# Nanobody variants against a molybdopterin synthase sulfur carrier subunit

The target was the molybdopterin synthase sulfur carrier subunit from Candidatus Hadarchaeia, possibly a single domain of it.

Target sequence: MKVKVKFIGAFRDAAGVSETEVSGVKNIRGLFDALVKNFGENLKNEMFDPKTNNLLDWVFVSLNGKTVRLPEDLDRPLQNGDVIVIYPPLAGG

Starting nanobody, numbered sequentially along the chain: QVQLQESGGGLVQAGGSLRLSCAVSGITEPMDDWYWYRQAPGKQRELVAIILDNGDTIYADSAKGRFTISRDNTKNTVYLQMDNLKPEDTAVYYCNADKGDVDYWGQGTQVTVSS

Modelled complex:
């Protein structure tokens, strides 16, 4: 099972790539764990609070074009061919 | 050498419209994803709209319903149609695009909305 992840803005800078494929993950939580492992502290520091290890409130996610609610949907299952977009806050809220 | 160039900015009265374009030179292959950013004086650059290679779009709440991002892969060009413009939309607008693991920025085009 493979999913595609696109990194936008500061997440692209932290990851060093605009996209990656991730295999063997079942949900968004597992995907985030794999991304941190693969891309290291630069990405971890953009996504997680170092004191609490909670997801930072400036991390937004789209799954196949639909907004994902975080942290509520971290256990939402992923399917083969899913496209996940990780992006920063957009202008004007 | 790949270069992005914005056009279509200018001075417009509130309620008016502008259409920004951003064209690529130095590469024949289409870009992967396109982005429009803007930066107002004294503020940080902020993301306004996204269009992915599959055509999916994401808009800032301040832009939703007023701005439309679109792309033409045959011209390797992205557009931002801006309708019902407001003074708070005044900013330099930048296009940004990905190709593989590299991204490119335009030089920016000024949009000024007078009340």
């Amino acid at each position: 099972m493979k999913v595609k992840v696109k990194f936008i803005g500061a997440f692209r800078d932290a990851a060093g790539v605009s996209e990656t494929e991730v295999s063997g993950v079942k949900n968004i939580r597992g995907l985030f764990d794999a991304l941190v492992k693969n891309f290291g502290e630069n990405l971890k520091n953009e996504m997680f609070d170092p004191k609490t290890n909670n997801l930072l409130d400036w991390v937004f996610v789209s799954l196949n074009g639909k907004t994902v609610r975080l942290p509520e949907d971290l256990d939402r299952p992923l399917q083969n061919g899913d496209v996940i977009v990780i992006y920063p806050p957009l202008a004007g809220g | 050498q790949v270069q992005l160039q914005e056009s279509g900015g200018g001075l417009v009265q509130a309620g008016g419209s502008l259409r920004l374009s951003c064209a690529v030179s130095g590469i024949t292959e289409p870009m992967d994803d396109w982005y429009w950013y803007r930066q107002a004086p004294g503020k940080q650059r902020e993301l306004v709209a996204i269009i992915l290679d599959n055509g999916d779009t994401i808009y800032a709440d301040s832009a939703k319903g007023r701005f439309t991002i679109s792309r033409d892969n045959t011209k390797n060009t992205v557009y931002l149609q801006m309708d019902n413009l407001k003074p708070e939309d005044t900013a330099v607008y930048y296009c940004n695009a990905d190709k593989g693991d590299v991204d490119y920025w335009g030089q920016g085009t000024q949009v000024t909305v007078s009340s």

All structures and outcomes here come from computation, so they reflect predicted interfaces rather than measured affinities.

## I58Y, D98L and D101W

In the starting binder, CDR2 residue I58 packed against target Y87. In CDR3, D98 lay against target R12 and S18, forming a salt bridge with the arginine, and D101 touched target V17. Mutating all three gave a far poorer predicted binder, with no reliable pose. Added bulk or the lost salt bridge could have been responsible.

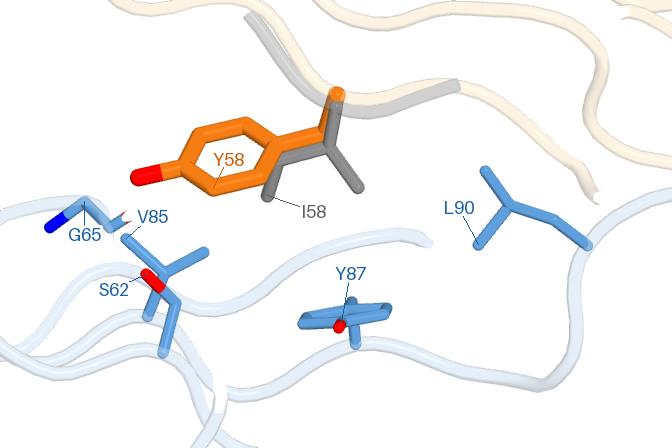
I58->Y on the earlier pose near target V85, Y87 and L90, with the old side chain gray, the new one orange and target residues blue. In every panel, a dashed line is a polar contact in that particular model; the description keeps to bonds found in a majority of the models.

## M31L, W34M and G100D

Neither M31 nor W34 in CDR1 made steady target contact, while the backbone of G100 in CDR3 hydrogen-bonded to target S18. Computed binding went down, and the variant could not be placed with confidence. The contacts did not reveal which mutation mattered.

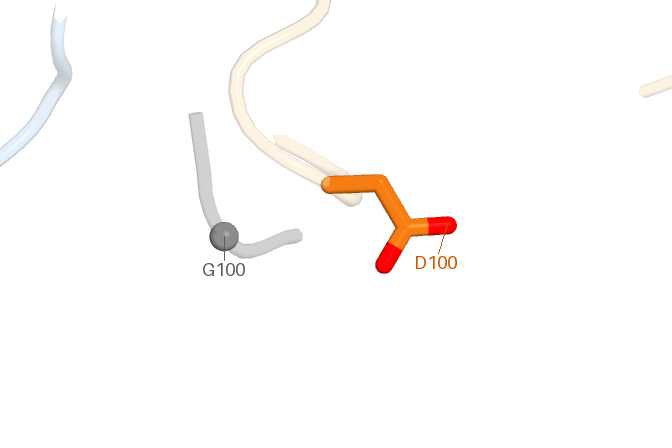
G100->D, with no target residue close enough to draw.

## D33E, Y35F and D101N

In CDR1, D33 formed a salt bridge with target K6 and Y35 packed against target I8; D101 touched target V17. Although all three mutations were conservative, the variant ranked far worse and its pose was uncertain. Glutamate's extra length may have fitted poorly, but that was not tested alone.

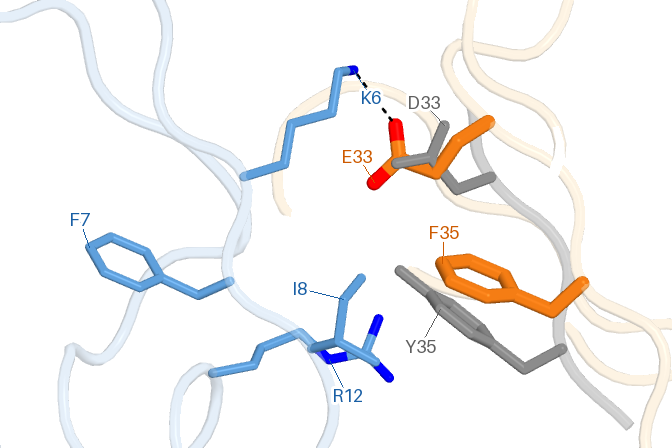
D33->E and Y35->F beside target K6, F7, I8 and R12.

## D33E, L52G and D56R

Binder D33 and CDR2 residue L52 both contacted target K6, whereas D56 only grazed target N64 and G65. The predicted effect was strongly negative, and no dependable pose emerged. Removing the leucine side chain while altering the aspartate plausibly disturbed the lysine's surroundings.

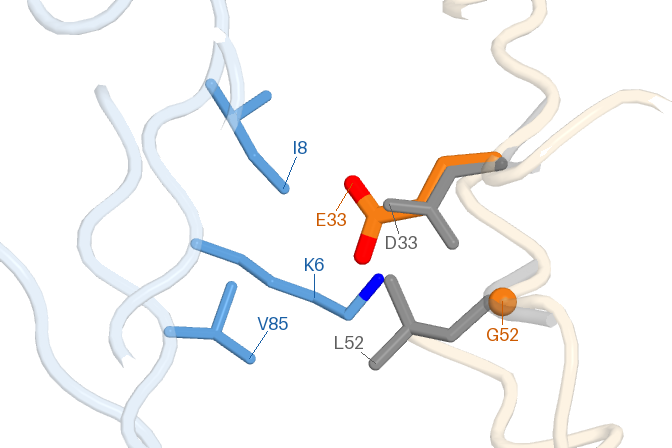
D33->E and L52->G on the earlier pose, near target K6, I8 and V85.

## Y35I

This variant changed only the tyrosine resting against target I8. Computed binding stayed about level, and the starting design remained the incumbent. I35 still packed against I8, and binder D101 gained hydrogen bonds to target S18. Hydrophobic contact apparently sufficed at position 35, without a ring or hydroxyl.

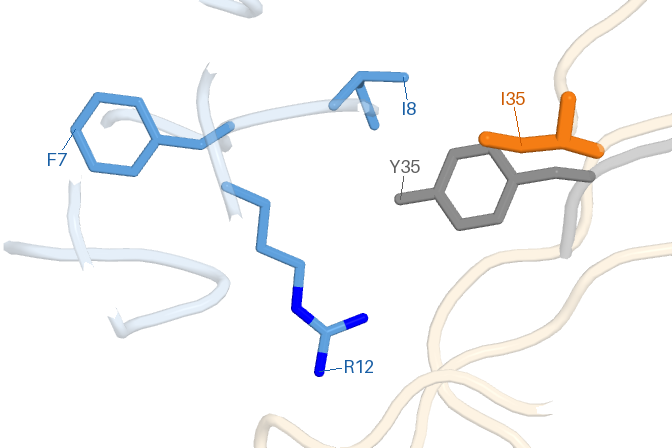
Y35->I beside target F7, I8 and R12.

## L52A and I58S

These CDR2 residues packed against target K6 and Y87, respectively. Shortening both produced a much poorer predicted binder that lacked a convincing pose. The loop probably needed that nonpolar surface, though the cost could not be divided between the two sites.

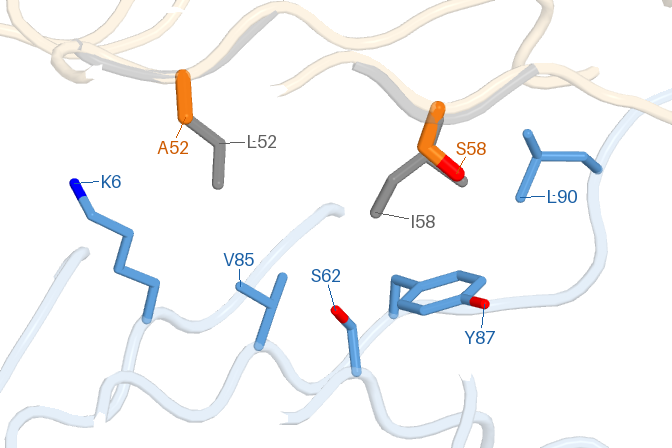
L52->A and I58->S on the earlier pose, near target K6, V85, Y87 and L90.

## D103W

D103 in CDR3 lay against target R12 and, like binder D98, formed a salt bridge with it. With tryptophan here, computed binding went up sharply, and the variant became the incumbent. W103 kept the packing against R12 and extended it to target G16 and V17. An indole can lie flat against an arginine or a stretch of backbone, and this broader contact probably outweighed the lost charge pair.

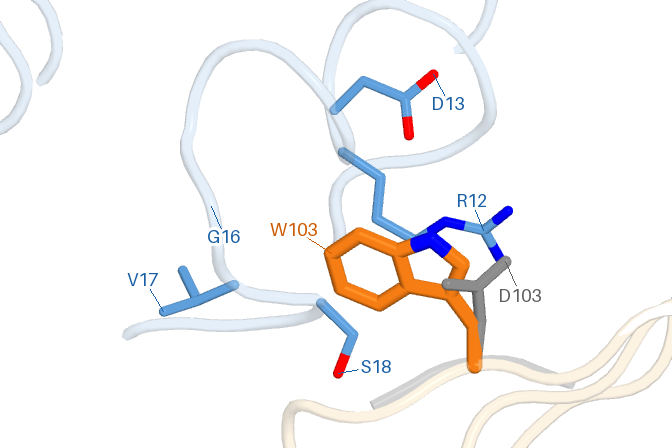
D103->W beside target R12, G16 and V17.

## Y35L, I58V and D101T

In the W103 incumbent, these three positions touched target I8, Y87 and V17, respectively. The combination ranked far worse and had no well-defined pose. Since isoleucine had been tolerated at 35, trimming I58 was a reasonable suspect, although neither other mutation could be excluded.

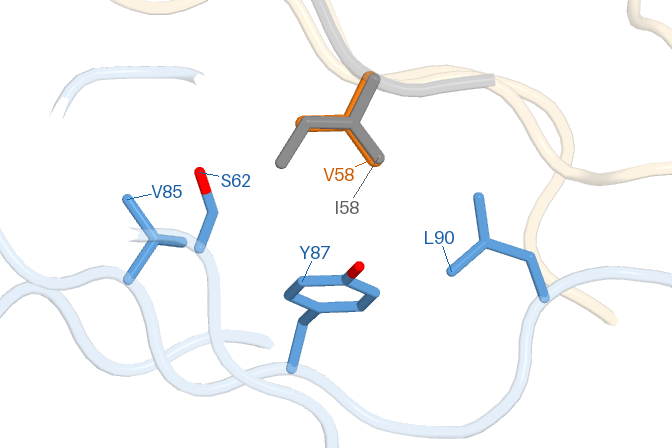
I58->V on the earlier pose, near target V85, Y87 and L90.

## I58T and G100S

Binder I58 packed against target Y87, and G100 made its backbone hydrogen bond to target S18. Computed binding fell steeply, leaving the binding mode unresolved. Threonine keeps isoleucine's branching but is smaller and polar, which may have suited this nonpolar patch badly. Every I58 mutation so far had fared poorly, though always alongside others.

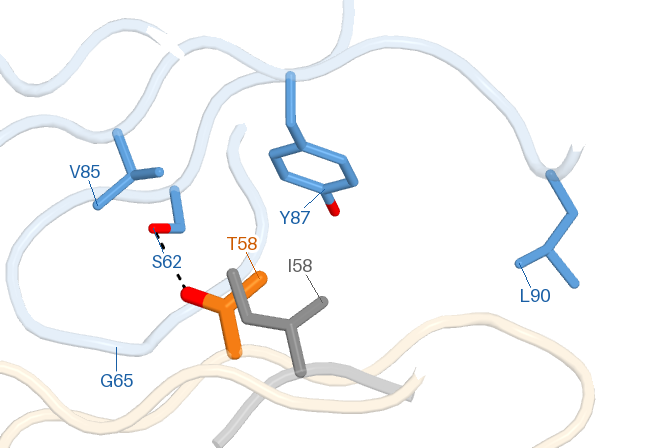
I58->T near target V85, Y87 and L90.

## D98W

D98 supplied the incumbent's remaining salt bridge to target R12 and also touched target S18. The predicted effect of tryptophan here was large and negative, with no trustworthy pose. Unlike position 103, this site seemed to need its carboxylate, or to lack room for an indole.

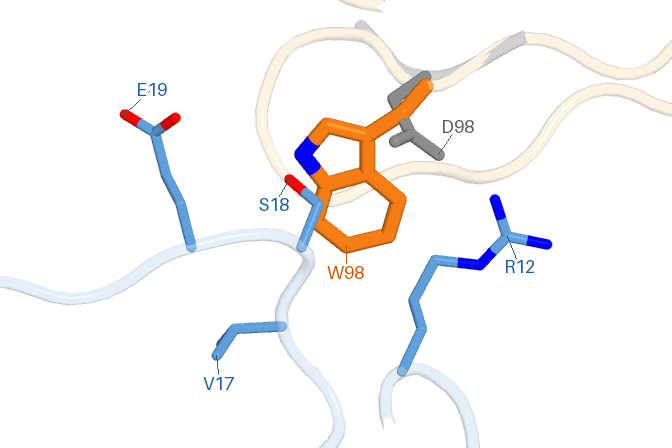
D98->W on the earlier pose, near target R12, V17 and S18.

## D33Q and D101S

Binder D33 was salt-bridged to target K6, and D101 packed against target V17. Neutralizing both gave a better predicted binder, which became the incumbent. Q33 packed against K6 and hydrogen-bonded to it, while S101 only brushed target G16 and V17. Binder I50 lost contact with target I8, and binder D32 and D53 now sat near the like-charged target E19. Shedding negative charge near that glutamate may have helped, but neither mutation could be credited alone.

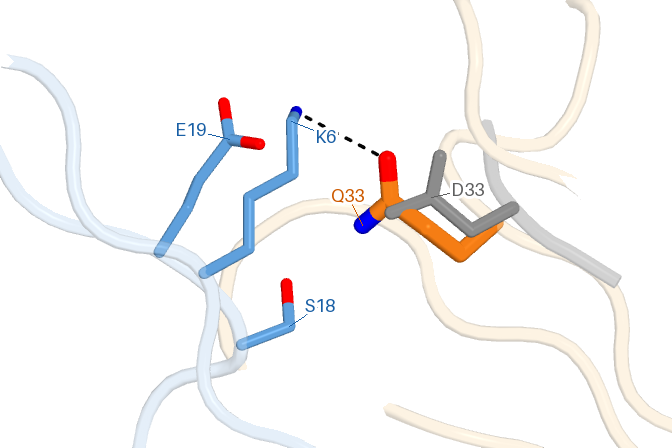
D33->Q beside target K6, S18 and E19.

## T28S, G100D and W103E

T28 in CDR1 had no steady target contact, G100 bonded to target S18, and W103 covered target R12, G16 and V17. The variant ranked far worse and adopted a different pose. E103 formed salt bridges with target K4 and K6, close to target E19, while S28 and D100 made no lasting contact. Losing the indole was the likeliest cause, given its earlier contribution.

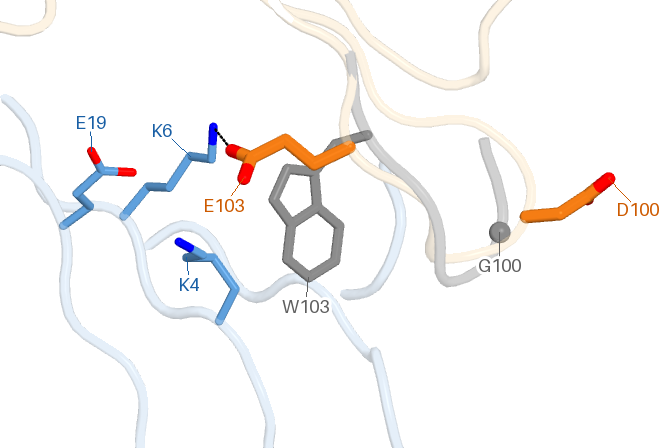
W103->E and G100->D near target K4, K6 and E19, with the old binder laid onto the new pose.

## G55L

G55 in CDR2 made no consistent contact with the target. Leucine left computed binding essentially unchanged, so the incumbent stood. Binder I50 regained its contact with target I8, but L55 itself found no partner, which probably explained the indifference.

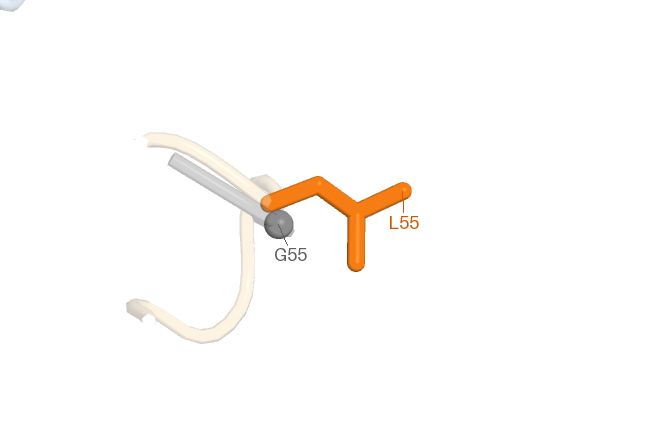
G55->L, with no target residue within drawing range.

## D98I

This mutation again replaced the aspartate that paired with target R12 and touched target S18. Computed binding dropped heavily, and the model gave no firm pose. Isoleucine is much smaller than tryptophan, so loss of the carboxylate now looked a better explanation than bulk alone, and it also fitted the earlier leucine variant.

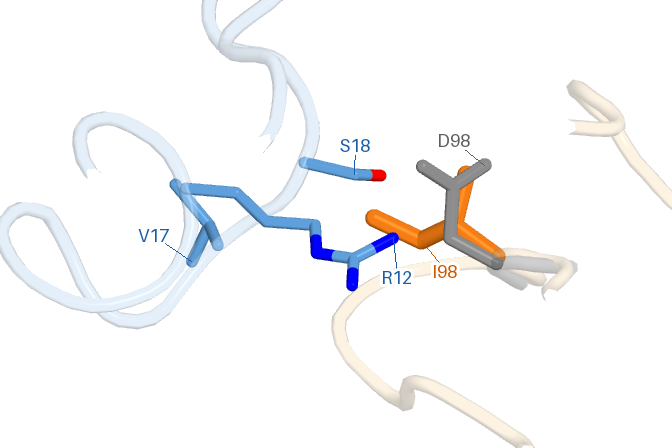
D98->I on the earlier pose, near target R12, V17 and S18.

## D53W

D53 in CDR2 formed a salt bridge with target K6 while lying near target E19. The tryptophan variant was a far poorer predicted binder. W53 packed against target K6, V83 and V85, binder I50 and I58 reached target L90, and S101 gained a backbone hydrogen bond to target S18. However, binder L52 lost contact with K6. The new contacts apparently could not compensate for that and for losing the lysine's last salt bridge.

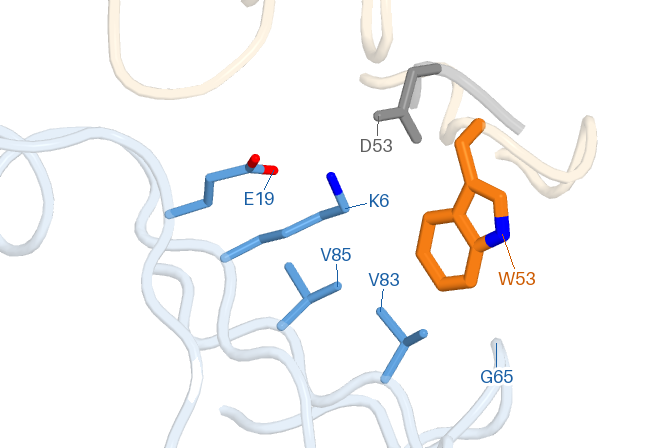
D53->W beside target K6, E19, V83 and V85.

## W34Y, D56N and G100D

Binder W34 had no steady target contact, D56 skimmed target G65, and G100 hydrogen-bonded to target S18. The predicted effect was positive, and all three mutations were kept. Y34 and D100 made no persistent contact, and N56 only grazed target N64 and G65. The gains lay elsewhere: binder I50 packed against target I8, I58 reached target V85, and S101 hydrogen-bonded to the S18 backbone. This suggested an indirect adjustment of the loops that could not be assigned to one mutation. G100->D, present in two poorer variants, was evidently tolerable in this combination.

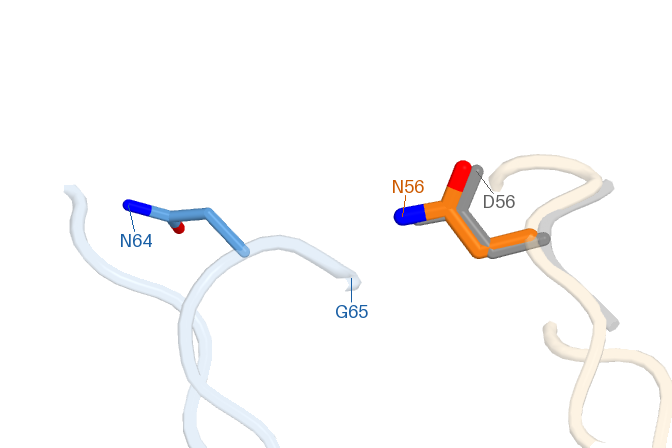
D56->N beside target N64 and G65.

## The resulting design and the target's preferences

That variant was the best overall, ranking far better than the start with a confidently predicted interface. It carried D33->Q, W34->Y, D56->N, G100->D, D101->S and D103->W.

Final sequence: QVQLQESGGGLVQAGGSLRLSCAVSGITEPMDQYYWYRQAPGKQRELVAIILDNGNTIYADSAKGRFTISRDNTKNTVYLQMDNLKPEDTAVYYCNADKDSVWYWGQGTQVTVSS

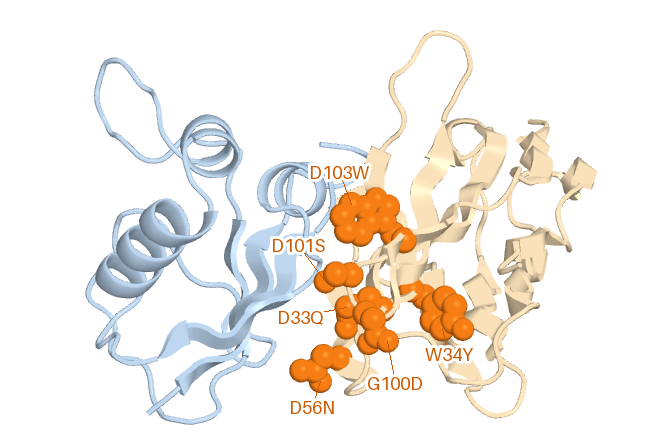
The whole final complex, with the target pale blue, the binder pale orange and the mutated side chains as orange spheres.

Around target R12, the predictions favored an aspartate at binder position 98 and a tryptophan at 103, supported by a hydrogen bond from N96. Nearby, a small polar S101 bonded to target S18. Around target K6, they favored keeping D53 for the salt bridge and L52 for packing, with a neutral glutamine sufficient at 33.

Target I8 accepted either tyrosine or isoleucine at binder 35, while V85 and Y87 appeared best served by isoleucine at 58. Binder framework residues E46, L47, A60 and S62 held the target's P88 to A91 tail, but were never varied.

The predictions argued most clearly against hydrophobic replacements for D98 and against tryptophan at 53. Less certainly, because they came in combinations, they also disfavored shrinking L52, replacing I58, and placing glutamate at 33 or 103.